Student: The target is a DUF306 domain-containing protein from Alphaproteobacteria, with this sequence: MRAALLLLALGTAAQAGPYPYDGLYRPDADWAEGWDCQSVGIDGGALAVRGGQFFGVENTCTLSNPTQIRDMDATLYDATCTGEGMTSTERLMLMRLPDGLAVIRDGSVAQLRRCD

The starting minibinder is: QNEEKYTFEEALELIREEISKLSGPKREAAERLLRKFEKSKTSAAKILRDFLSHTNFLKVFAR

Tutor: All structures and outcomes here are computed from predicted interfaces, rather than measured.

Student: Does the binder's V60E mutant outperform the starting design?

Tutor: The start has no reliable placement on the target, so V60's contacts are unknown. No, the two are predicted to perform alike. E60 makes a backbone hydrogen bond to target R105 and a hydrogen bond to S108, apparently too little to help. The start remains the current lead.

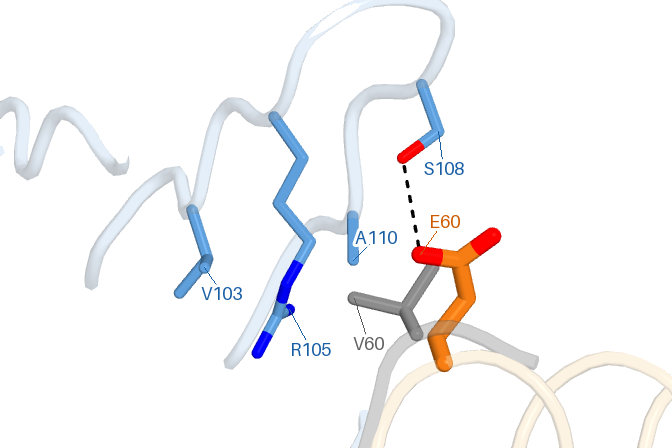
V60E near target V103, R105, S108 and A110, with the old side chain gray, the new one orange and target residues blue. Throughout, dashed lines are the polar contacts of just the one model drawn; the text goes by what most predictions agree on, which may be fewer bonds.

Student: Is P25A, in helix 2, expected to gain or lose affinity?

Tutor: P25's contacts are equally uncertain. The prediction is a large gain. A25 rests against target E58 and makes a backbone hydrogen bond to E84. Proline restricts the backbone and lacks an amide hydrogen, so alanine may let this helix settle against the target. This becomes the current lead.

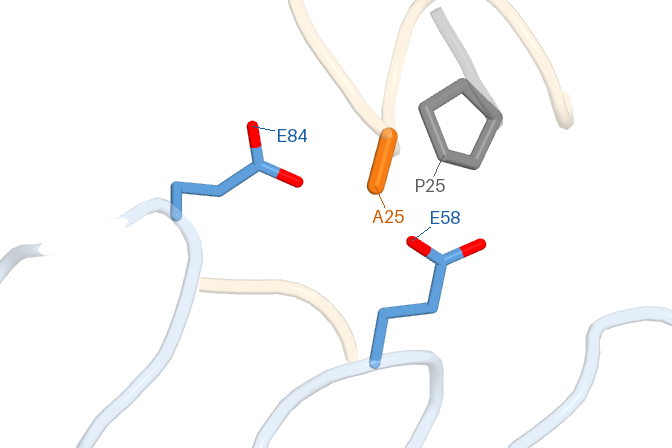
P25A beside target E58 and E84.

Student: After E28R and T42L together, does predicted binding go down?

Tutor: E28, in helix 2, sits near the similarly negative target E58, while loop residue T42 has no lasting contact. No, predicted binding goes up. R28 forms salt bridges with target E58 and E84, and L42 still has no steady partner. Turning repulsion into attraction is the likely reason, though neither replacement is tested alone. Both carry forward.

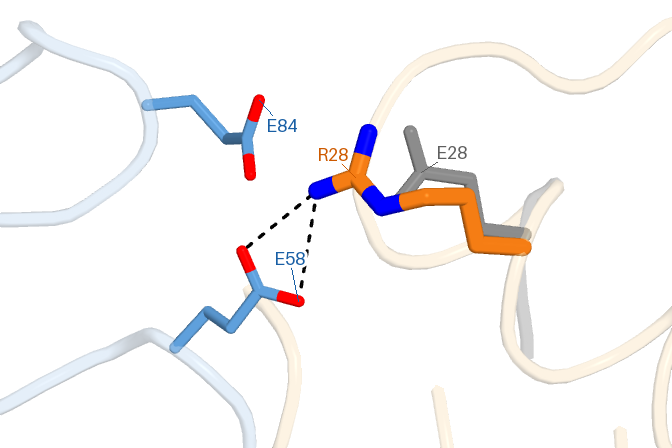
E28R beside target E58 and E84.

Student: Does H54F with A62V outperform the current lead?

Tutor: H54, in helix 3, lies against target W31, and loop residue A62 grazes target V57 and N59. No, they are modelled as performing alike. F54 keeps the W31 contact and V62 packs against V57. Binder R63 also meets target E84, but binder V60 leaves target V109, so gains and losses may cancel. Neither replacement is kept.

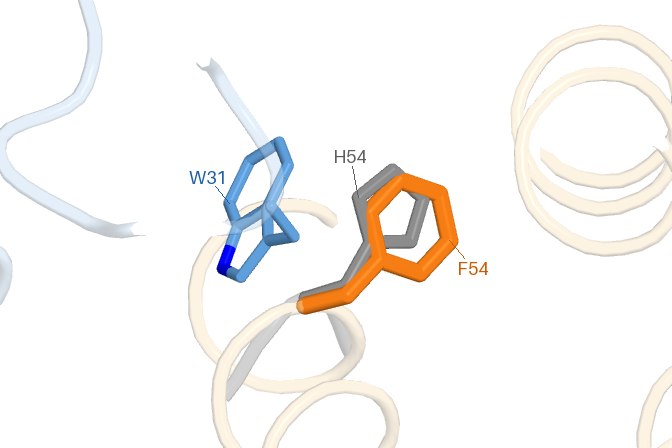
H54F beside target W31.

Student: How would you assess the predicted affinity of A29N?

Tutor: A29, in helix 2, sits against target D43. A large loss is expected. N29 still touches D43, and binder R63 gains contact with target R105, so the contacts don't explain the drop. Perhaps a larger, polar side chain fits poorly here. Alanine stays.

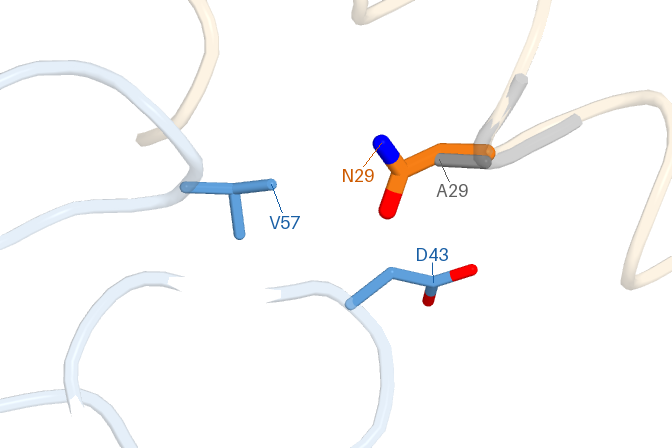
A29N near target D43 and V57.

Student: Does modelled binding fall after D50W?

Tutor: D50, in helix 3, rests on target W31. Yes, predicted binding falls sharply. The mutant can no longer be placed reliably, so no new contacts can be read. A bulky indole may crowd W31, and the current lead keeps D50.

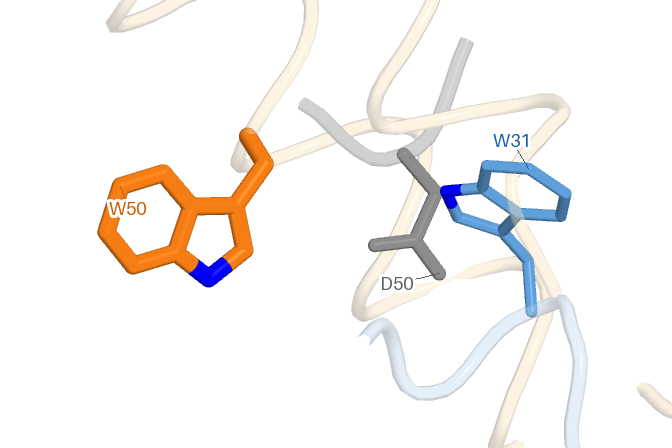
D50W overlaid on the earlier design's pose, beside target W31.

Student: Is K36A with H54R predicted to bind better than the current lead?

Tutor: K36, in helix 2, hydrogen-bonds to the backbone of target W31, the residue H54 leans on. No, the mutant is predicted to underperform badly. A36 has no stable contact, while R54 keeps W31 and adds a salt bridge to target D43. Binder V60 also loses packing against target R105 and V109. The missing hydrogen bond or a shift of helix 3 could be responsible. Both replacements are dropped.

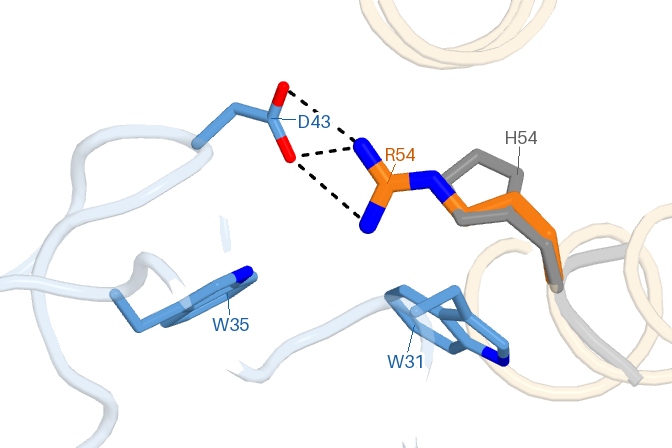
H54R among target W31, W35 and D43.

Student: Is R32E with V60A expected to gain or lose affinity?

Tutor: R32, in helix 2, lies against target D43 and forms a salt bridge with it. V60 nestles among target V103, R105, S108, V109 and A110. Affinity is predicted to drop steeply. E32 has no steady partner, and A60 retains only the backbone hydrogen bond to R105. Charge reversal and lost packing may both matter, but their shares can't be separated. Neither is kept.

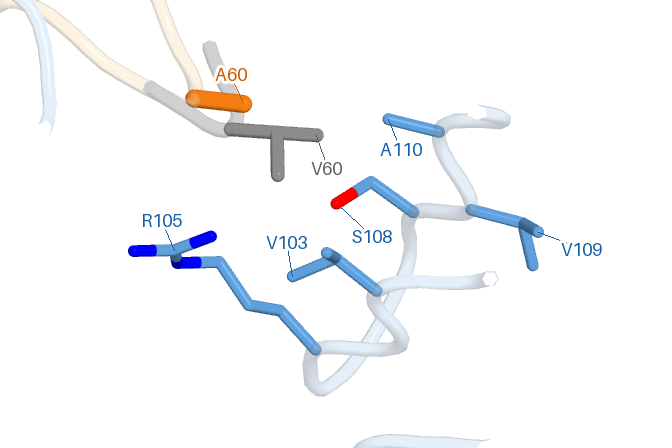
V60A among target V103, R105, S108, V109 and A110.

Student: With F61V, does predicted binding go down?

Tutor: F61, in helix 3, contacts target L47, F54, V103, A110 and L112, and its backbone hydrogen-bonds to that of target V57. No, computed binding rises instead. V61 keeps that bond and packs against target L47, F54 and V57. Binder F57 now reaches target L112, while binder K36 and R63 hydrogen-bond to the backbones of target E33 and G83, respectively. The smaller hydrophobic side chain may let its neighbors seat better. This mutant becomes the current lead.

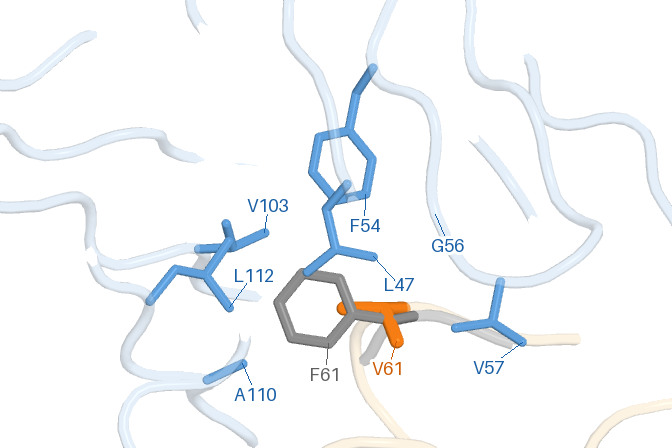
F61V among target L47, F54, V57, V103, A110 and L112.

Student: Does L33W outperform that design?

Tutor: L33, in helix 2, only brushes target W31. No, the mutant is predicted to underperform. W33 makes similarly faint contact, binder K36 loses its bond to target E33, and binder D50 comes near the like charge of target D30. The added bulk may nudge the helices without improving packing. Leucine stays.

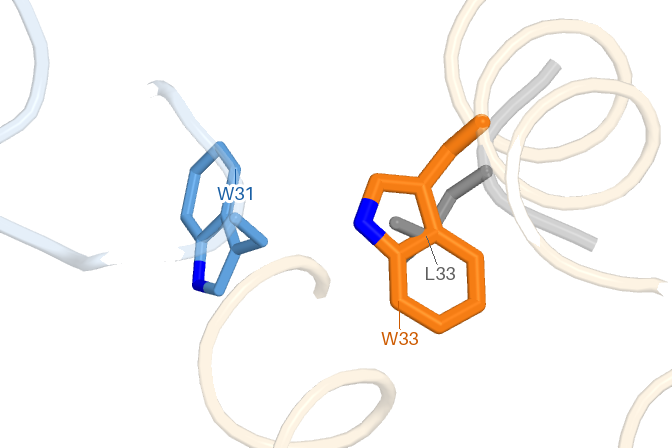
L33W beside target W31.

Student: Is G24Y with R63L predicted to gain or lose affinity?

Tutor: Both sit in loops. G24 skims target E84. R63 lies along target N59, G83, E84 and M86, hydrogen-bonds to S88 and the G83 backbone, and forms a salt bridge with E90. The mutant is predicted to lose affinity. Y24 still only skims E84. L63 contacts target N59, C81, T82 and G83 without those polar bonds, and binder K36 loses its bond to target E33. Losing arginine's network plausibly hurts, though replacing flexible glycine might too. The pair is set aside.

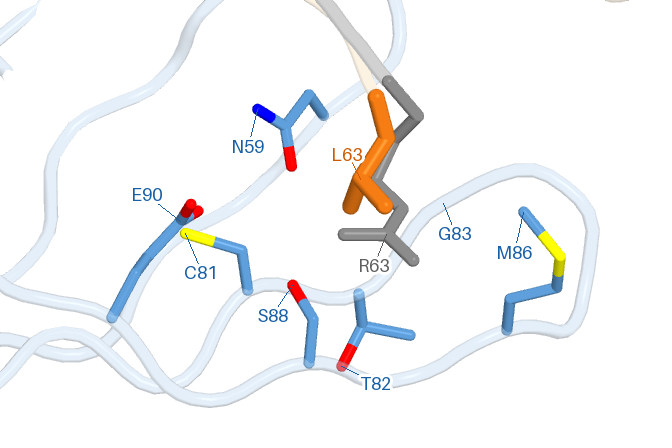
R63L among target N59, C81, T82, G83, M86, S88 and E90.

Student: After D50S and H54F together, does computed binding weaken?

Tutor: Both original residues lean on target W31. No, predicted binding stays level. S50 and F54 both maintain that contact, suggesting that packing here needs neither aspartate's charge nor histidine's polarity. The current lead is unchanged.

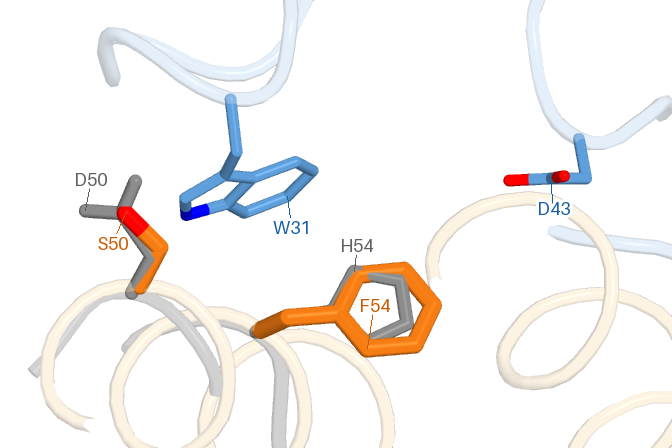
H54F and D50S near target W31 and D43.

Student: Does S53W beat the current lead at predicted binding?

Tutor: S53, in helix 3, hydrogen-bonds to target W31. No, the predictions put them about even. W53 only glances off W31, and binder D50 approaches the negative target D30. The serine's bond seems dispensable, but with no gain, S53 remains.

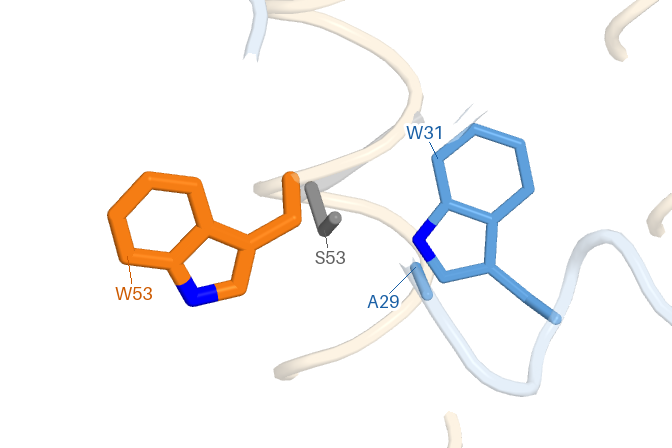
S53W near target A29 and W31.

Student: Would D50N be expected to gain or lose affinity?

Tutor: D50 sits against target W31. Likely neither, as predicted affinity holds. N50 keeps the contact with nearly the same shape. Alongside the serine and tryptophan mutants, this suggests that size matters more than charge here. The replacement isn't carried forward.

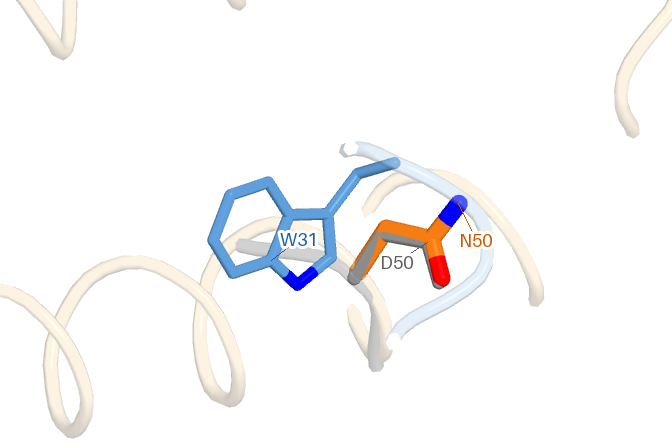
D50N beside target W31.

Student: Does L33I bring predicted binding down?

Tutor: L33 has just its light touch on target W31. No, modelled binding stays level. I33 packs more fully against W31, but binder K36 loses its bond to target E33 and binder D50 nears target D30. L33W shows those same side effects, so better packing may offset them here. The current lead stands.

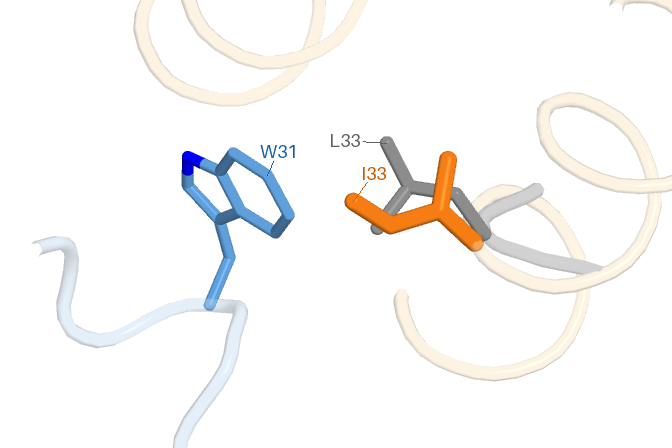
L33I beside target W31.

Student: Does the A29H mutant outperform the current lead?

Tutor: A29 rests against target D43. No, it is predicted to bind worse. H29 hydrogen-bonds to D43 and touches both it and target V57, while binder K36 loses its bond to target E33. Both larger residues tried here do worse, suggesting tight space, although size alone can't explain why asparagine costs more. Alanine is retained.

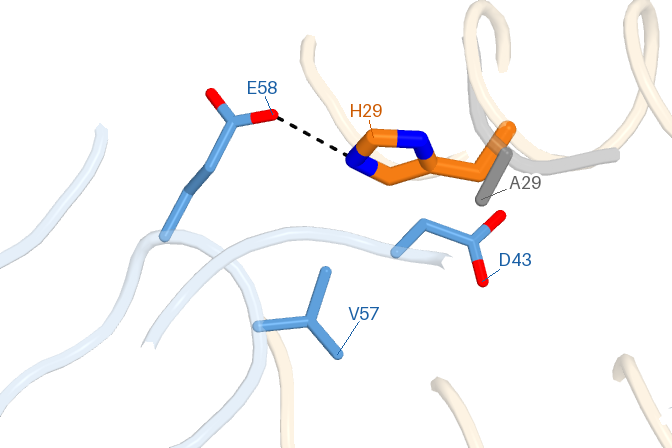
A29H near target D43, V57 and E58.

Student: What is your assessment of predicted affinity after K59Y?

Tutor: K59, in helix 3, scarcely reaches target R105 and S108. Affinity is expected to hold. Y59 merely brushes R105, so this position probably lies at the edge of the interface. Lysine stays.

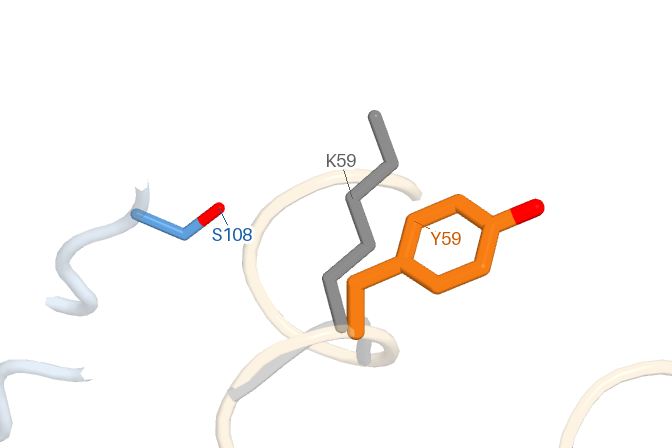
K59Y beside target S108.

Student: Which design is best overall?

Tutor: The one carrying P25A, E28R, T42L and F61V, which has a confidently modelled interface and is predicted to bind far better than the start. Its sequence is: QNEEKYTFEEALELIREEISKLSGAKRRAAERLLRKFEKSKLSAAKILRDFLSHTNFLKVVAR

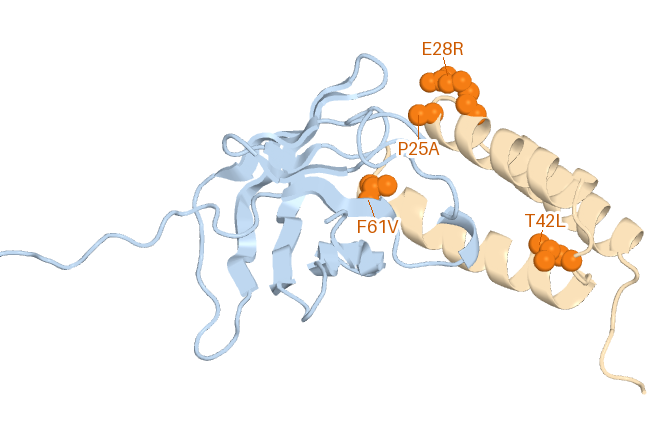
The whole final complex, with the target pale blue, the binder pale orange and side chains that differ from the start as orange spheres.

Student: What does this target want from a binder?

Tutor: Along binder helix 2, the predictions favor small residues and positive charges facing the target's acidic loops. Alanine suits positions 25 and 29, R28 pairs with target E58 and E84, R32 pairs with target D43, and K36 bonds to the target backbone. The evidence for those charged residues comes from paired replacements, so their individual worth is less certain.

Along helix 3, they favor hydrophobic side chains that fit. Binder F57, never varied, contacts target P27, W31, W35, L47, V57 and L112. Binder V60 covers the patch around target V103 and A110, and valine does better than phenylalanine at 61. Around target W31, a compact residue at 50 and a ring at 54 appear suitable, while 53 and 59 tolerate the aromatics tried. Binder K46 and R63 add salt bridges to target D30 and E90, respectively.

The predictions argue against proline at 25, asparagine or histidine at 29, and tryptophan at 33 or 50. More tentatively, they disfavor acidic residues at 28 or 32, and the paired replacements that remove K36, V60 or R63.